Biochemist: The target is RNA polymerase subunit sigma-70.

Target sequence: MSIVAAVGGRVAVEATEEEFARFVQARWGQLVRTAYLLTGDRGRAEDLVQTTLVKVHRRWAHIATVESPYAYTRAALANESASWWRRRRVAESLGDVPLHADRAPGDAYAAYDTRDELARAVLELPPRMRAVVVLRYFDDLSEADTASALGMSVGSVKSQASRGLERLRAVLERTAQPDDQTETNGTERSLA

Starting minibinder: DDDDDDDDEEIDDFLRENADKSGSELFRRLVSFSISLAERKGRKEPFSDSAIVVLIYLALFFPD

This is the structural model for those sequences.
Amino acid sequence: MSIVAAVGGRVAVEATEEEFARFVQARWGQLVRTAYLLTGDRGRAEDLVQTTLVKVHRRWAHIATVESPYAYTRAALANESASWWRRRRVAESLGDVPLHADRAPGDAYAAYDTRDELARAVLELPPRMRAVVVLRYFDDLSEADTASALGMSVGSVKSQASRGLERLRAVLERTAQPDDQTETNGTERSLA
Amino acid sequence: DDDDDDDDEEIDDFLRENADKSGSELFRRLVSFSISLAERKGRKEPFSDSAIVVLIYLALFFPD
Repeated sequence: MSIVAAVGGRVAVEATEEEFARFVQARWGQLVRTAYLLTGDRGRAEDLVQTTLVKVHRRWAHIATVESPYAYTRAALANESASWWRRRRVAESLGDVPLHADRAPGDAYAAYDTRDELARAVLELPPRMRAVVVLRYFDDLSEADTASALGMSVGSVKSQASRGLERLRAVLERTAQPDDQTETNGTERSLA
Repeated sequence: DDDDDDDDEEIDDFLRENADKSGSELFRRLVSFSISLAERKGRKEPFSDSAIVVLIYLALFFPD
């Protein structure tokens, strides 16, 4: 092999490392939020994302050129979280049901808008329904893969997804107001 | 309840036209857009499944 190929390989590896660092910087918050929805705990969420990103990093040169890195990482998060949900189902069968693992999101401050209420409502879904919604619509798993990951039938995944979205729709309809900033209370259309 | 496929294209166009907005502004605009779109299509439900999924995504993954 030529020295030129070896040097080109080093430059490509350095560019790949820079691309991976940018990917992590751009996606870290999104991945942690997804993992938080799956685990209900910030520490576990960060651990899940870190473990997942190690796996992505090992394959980054391949993933960056052939597949979408974000789609791969979401699938890897789902795979890592599936063991967690399987343990939870076993605990529920034995009557060991957690009360609720809700924590107020605890961001910089409690903002009081529809967006924050919708995020809170997702965390308040029953754990099985929440997992279905998250895996189906945010991790982009098929109904069959979601069913396999959660130990559910495909029909149950379909019904839980539909019911989950309906509950979240109800939150939107209860809390959202049409916002025409040209027609807010302080401003009228006319009147001179 | 599973016949909202037409909204995917309108919502994709909306997101492209508003790609430079902040997460909060994009969320608010999509709420208004979804209500208007449902009215134009004569639907009783103001938020299609597609709109709800995008709104949840914006709430969770586009912090300000």

Structural biologist: All structures and binding changes here are computed predictions, not measurements.

Biochemist: The binder's loop residue Phe47 rests against target Leu172 and Glu173 and has a backbone hydrogen bond to Arg169. Does the p.Phe47His design hold the target more tightly than the starting one?

Structural biologist: Seemingly not; its predicted grip loosens greatly. No reliable bound arrangement emerges, so the histidine's contacts are unknown. Its smaller, more polar ring probably covers target Leu172 less well.

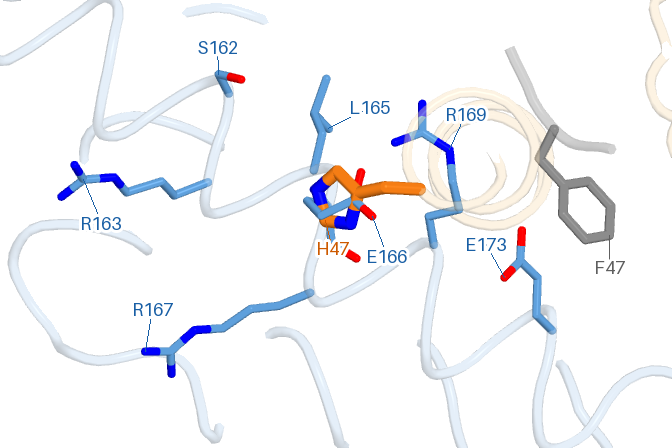
p.Phe47His overlaid on the earlier pose near target Arg169 and Glu173, with the old side chain gray, the new one orange and target residues blue. The close-ups each come from a single predicted structure, whose polar contacts are dashed; the discussion ignores those that don't recur across predictions.

Biochemist: Phe27, in the binder's second helix, lies against target Thr114, Arg115 and Leu118. How does p.Phe27Asp bind compared with the starting design?

Structural biologist: It is predicted to bind far more weakly, and cannot be placed with confidence. Although aspartate could in principle pair with target Arg115, losing a large nonpolar ring and putting a charge beside Leu118 likely costs much more.

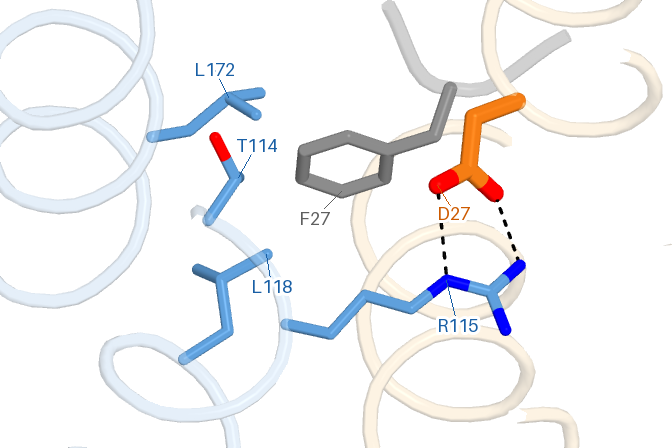
p.Phe27Asp with target Thr114, Arg115 and Leu118.

Biochemist: The binder's loop residue Ser48 only grazes target Arg169. Following p.Ser48Tyr, how does binding compare?

Structural biologist: It is predicted to be far worse, with no dependable pose, so the starting design stays. Serine's marginal contact doesn't explain that. Perhaps the loop needs a small residue here to keep its shape.

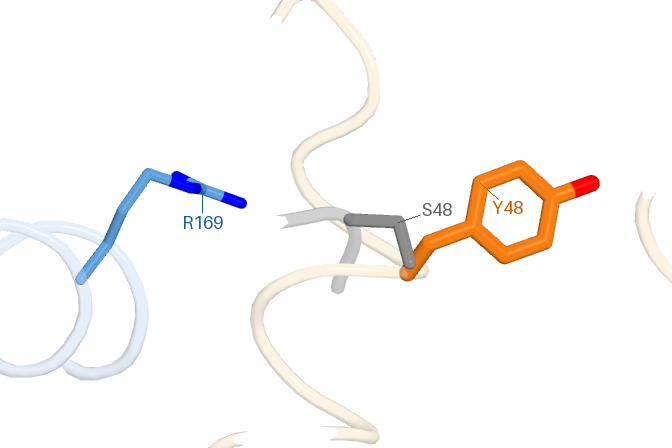
p.Ser48Tyr overlaid on the earlier pose beside target Arg169.

Biochemist: Leu60, in the binder's third helix, touches target Leu37 and Ala119, with a backbone hydrogen bond to Arg33. How would you characterise the impact of p.Leu60Tyr on the bound state?

Structural biologist: The modelled bound state is greatly stabilised, making this the best design so far. Tyr60 gives up the Arg33 bond but sits against target Tyr36, Leu37, Ala119 and Val122, and hydrogen bonds to the Ala119 backbone. The ring probably fills this nonpolar patch more fully while the hydroxyl anchors it. Elsewhere, binder Phe61 reaches target Leu37, and binder Asp64 touches and hydrogen bonds to target Tyr112.

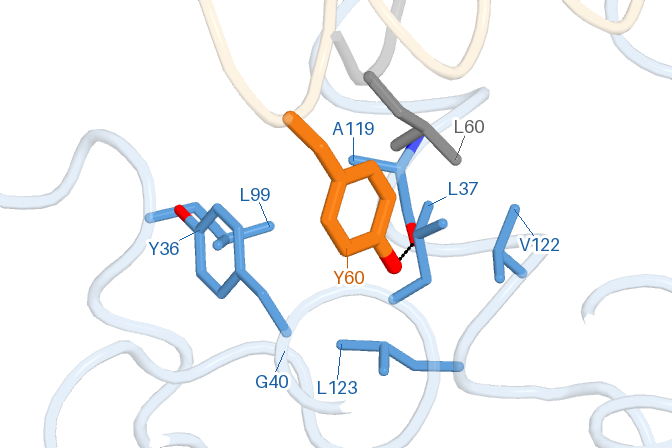
p.Leu60Tyr among target Tyr36, Leu37, Ala119 and Val122.

Biochemist: With Tyr60 carried forward, Ile52 in the binder's third helix contacts target Arg169 and Leu172. What is the predicted binding consequence of p.Ile52Met?

Structural biologist: Decline. Methionine keeps both partners and adds target Leu168, but the surroundings shift. Despite new contacts for binder Phe47 and Ala59, binder Leu55 leaves target Leu172, binder Asp64 leaves target Tyr112, and binder Glu45 nears the like-charged target Glu173. Compact, branched isoleucine may seat the helix better than a long, flexible chain.

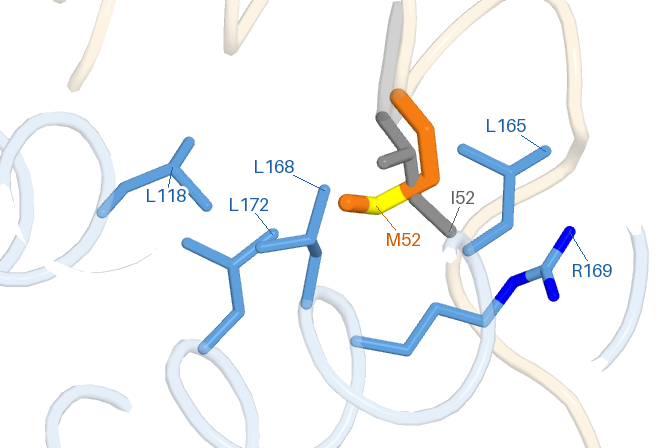
p.Ile52Met with target Leu168, Arg169 and Leu172.

Biochemist: The binder's loop residue Glu45 forms a salt bridge with target Arg169 but lies near the acidic Glu166. Is p.Glu45Arg a gain or a loss for binding?

Structural biologist: A predicted gain, and it joins Tyr60 in the best design so far. Arg45 forms salt bridges with target Glu166 and Glu173. Matching those acids apparently outweighs sitting near the positive target Arg169 and losing the contacts between binder Asp64 and target Tyr112.

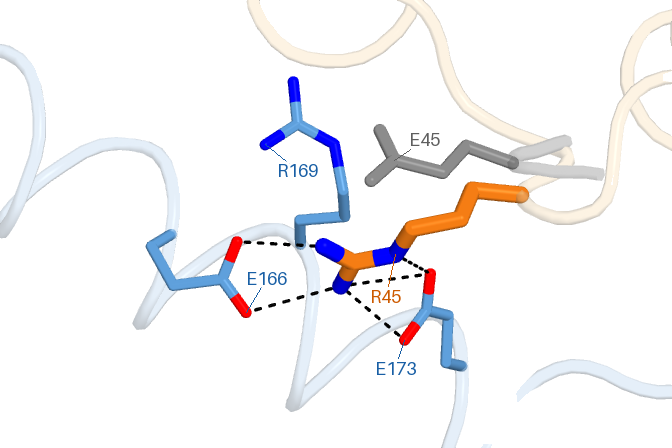
p.Glu45Arg with target Glu166, Arg169 and Glu173.

Biochemist: Phe61, in the binder's third helix, now leans on target Arg33, Tyr36 and Leu37. Does p.Phe61Leu hold on more tightly?

Structural biologist: Seemingly not; its computed grip loosens. Leucine retains only target Arg33, although binder Tyr60 picks up target Leu123. The broad aromatic ring probably spans this surface in a way leucine cannot.

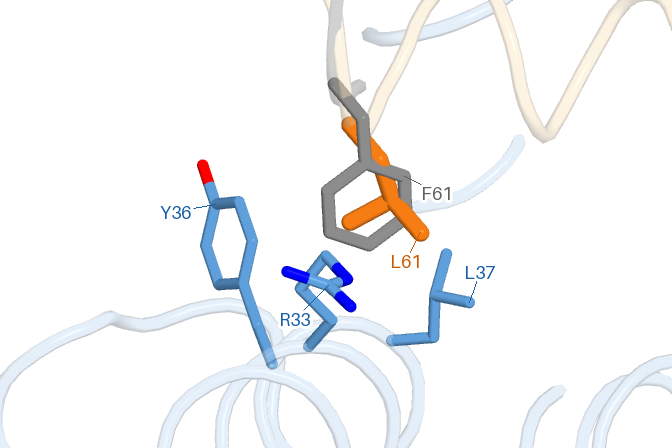
p.Phe61Leu with target Arg33, Tyr36 and Leu37.

Biochemist: Ser32, in the binder's second helix, has no lasting contact with the target. Describe how p.Ser32Arg binds compared with the best design so far.

Structural biologist: It is expected to bind about equally well, so serine stays. The arginine reaches target Asp179 and forms a salt bridge. That pairing may be too exposed to water to repay the cost of holding a long side chain still.

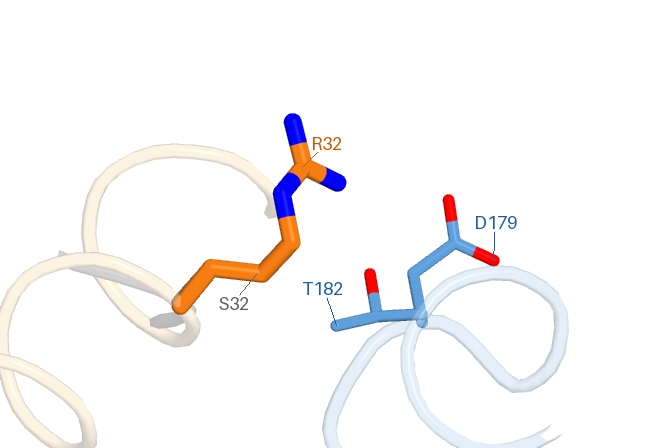
p.Ser32Arg near target Asp179 and Thr182.

Biochemist: Ala59, in the binder's third helix, touches target Arg115. Following p.Ala59Leu, how does the binder compare with the best design so far?

Structural biologist: It binds comparably in the prediction, and the mutation is not kept. Leucine adds target Leu118 and Ala119, and binder Ile52 gains target Leu168. However, binder Tyr60 loses both its packing and its hydrogen bond with target Ala119. The neighbours seem to compete for space, so the gains and losses may cancel.

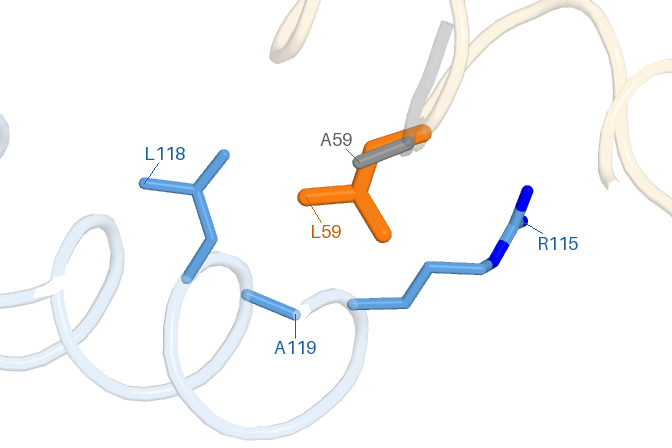
p.Ala59Leu with target Arg115, Leu118 and Ala119.

Biochemist: Ser24, in the binder's second helix, hydrogen bonds to target Arg115. What impact does p.Ser24Asp have on the bound state?

Structural biologist: Its computed stability is essentially unaltered, and Ser24 remains. Aspartate lies against the same arginine and forms a salt bridge. One polar interaction replaces another, and the greater cost of stripping water from a charge plausibly offsets the added attraction.

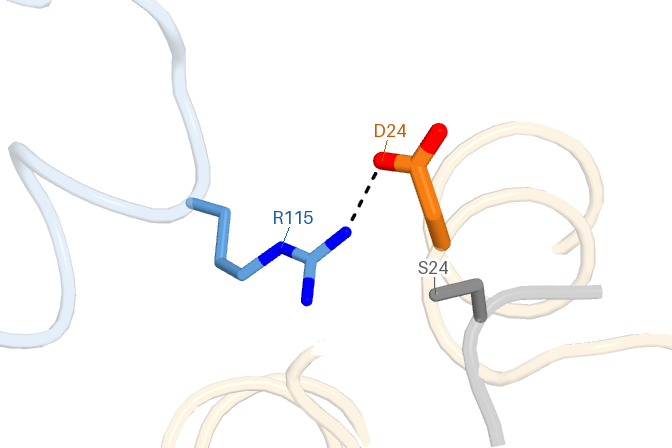
p.Ser24Asp beside target Arg115.

Biochemist: The binder's loop residue Pro46 rests on target Glu173. What change in binding is predicted for p.Pro46Leu?

Structural biologist: Negligible. Leu46 touches target Glu173 and Gln177 and makes a backbone hydrogen bond to Glu173, but binder Arg45 loses its salt bridge to that glutamate. It looks like an even trade, and proline is retained.

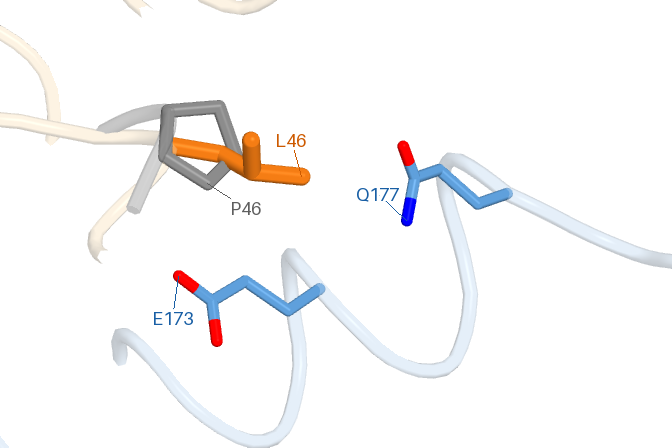
p.Pro46Leu with target Glu173 and Gln177.

Biochemist: Binder Tyr60 contacts target Tyr36, Leu37, Ala119 and Val122 and bonds to the Ala119 backbone. With binder Arg45 present, is the reversion p.Tyr60Leu a gain or a loss, in your view?

Structural biologist: A predicted loss, so tyrosine stays. Leucine still touches target Leu37, Ala119 and Val122 and makes a backbone hydrogen bond to Tyr36, but loses the packing against Tyr36 and the bond to Ala119. Binder Ile56 gains target Leu168, and binder Tyr57 bonds to target Arg33, apparently without compensating. This again suggests that tyrosine's ring and hydroxyl suit the site, though their contributions are not separated.

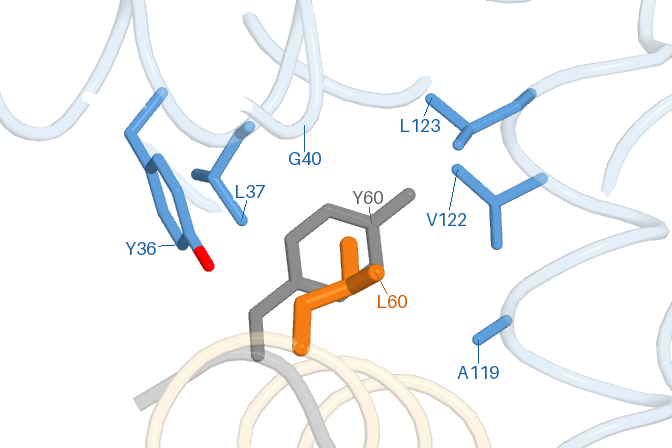
p.Tyr60Leu among target Tyr36, Leu37, Ala119 and Val122.

Biochemist: In the binder's loop, Arg45 bridges target Glu166 and Glu173 while lying against Arg169. Does p.Arg45Leu tighten the hold?

Structural biologist: Seemingly not; the modelled hold is far looser, and no trustworthy pose appears. Glutamate and arginine each find an oppositely charged partner from this position, whereas leucine can pair with none. That probably makes it a poor match for such a charged surface.

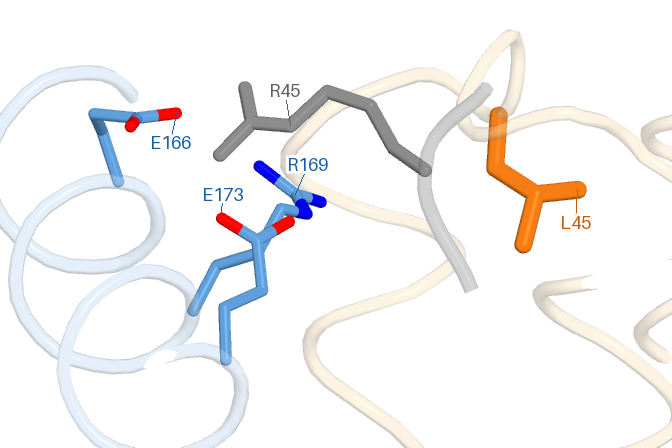
p.Arg45Leu overlaid on the earlier pose near target Glu166, Arg169 and Glu173.

Biochemist: Val53, in the binder's third helix, nestles against target Tyr137 and Phe138. How does p.Val53Arg bind relative to the best design so far?

Structural biologist: More weakly, by prediction, even though arginine keeps both aromatic contacts and adds a salt bridge to target Asp140. The contacts alone don't account for this. A small nonpolar side chain may simply fit against those rings better than a long, charged one.

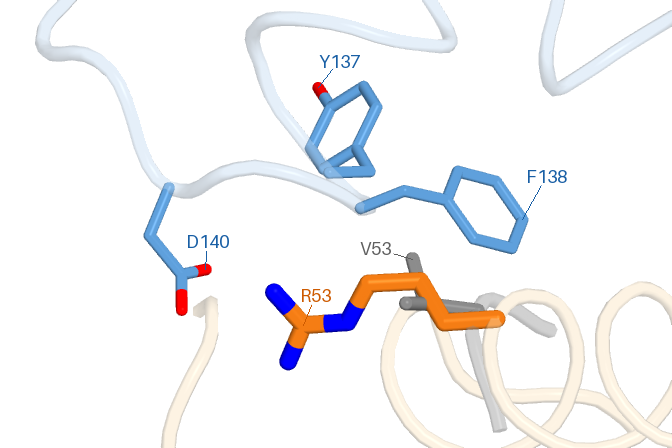
p.Val53Arg with target Tyr137, Phe138 and Asp140.

Biochemist: Binder Ile52 still sits against target Arg169 and Leu172. Following p.Ile52Phe, how does binding compare with the best design so far?

Structural biologist: It is predicted to be far worse, and the placement is too uncertain to assign contacts. Together with the methionine result, this suggests a tight space that suits isoleucine's shape and has little room for a rigid ring.

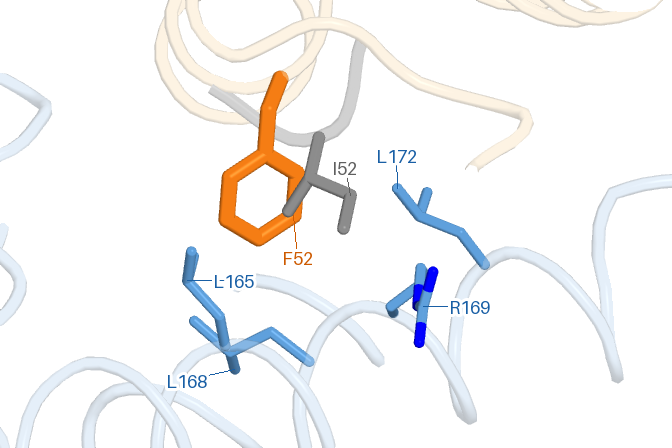
p.Ile52Phe with target Leu165, Leu168, Arg169 and Leu172.

Biochemist: Which design is best overall?

Structural biologist: It is p.Glu45Arg/p.Leu60Tyr, which has a confidently modelled interface and is predicted to bind far better than the starting design.

Its sequence: DDDDDDDDEEIDDFLRENADKSGSELFRRLVSFSISLAERKGRKRPFSDSAIVVLIYLAYFFPD

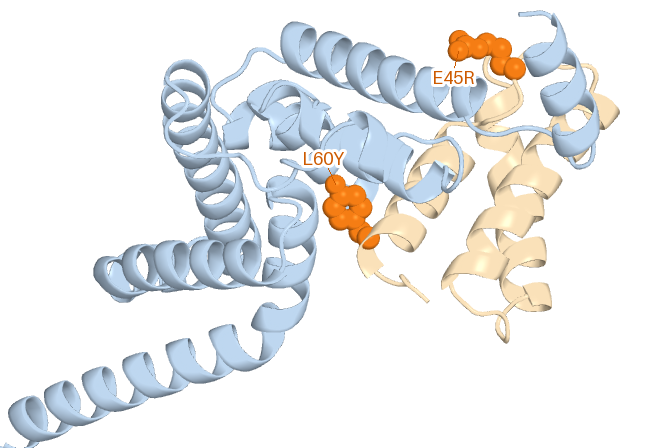
The whole final complex, with the target pale blue, the binder pale orange and the side chains from p.Glu45Arg/p.Leu60Tyr as orange spheres.

Biochemist: What does this target want from a binder?

Structural biologist: The predictions favor a largely nonpolar face on the binder's third helix. That means tyrosine at 60 and phenylalanine at 61 around target Tyr36 and Leu37, with compact Ile52 against target Leu172 and Val53 against target Tyr137 and Phe138. Binder Leu55, Ile56 and Tyr57 extend that face, and binder Asp49 pairs with target Arg169, though no mutation tests these.

Outside that helix, they favor phenylalanines at binder positions 27 and 47, serine at 48, and a charged residue at 45, preferably arginine facing target Glu166 and Glu173. They argue against replacing those phenylalanines with smaller, polar residues, or introducing bulk at 48 or 52, arginine at 53 or leucine at 45. Extra contacts from binder positions 24, 32, 46 and 59 bring no clear predicted benefit, so weigh each new contact against what it displaces.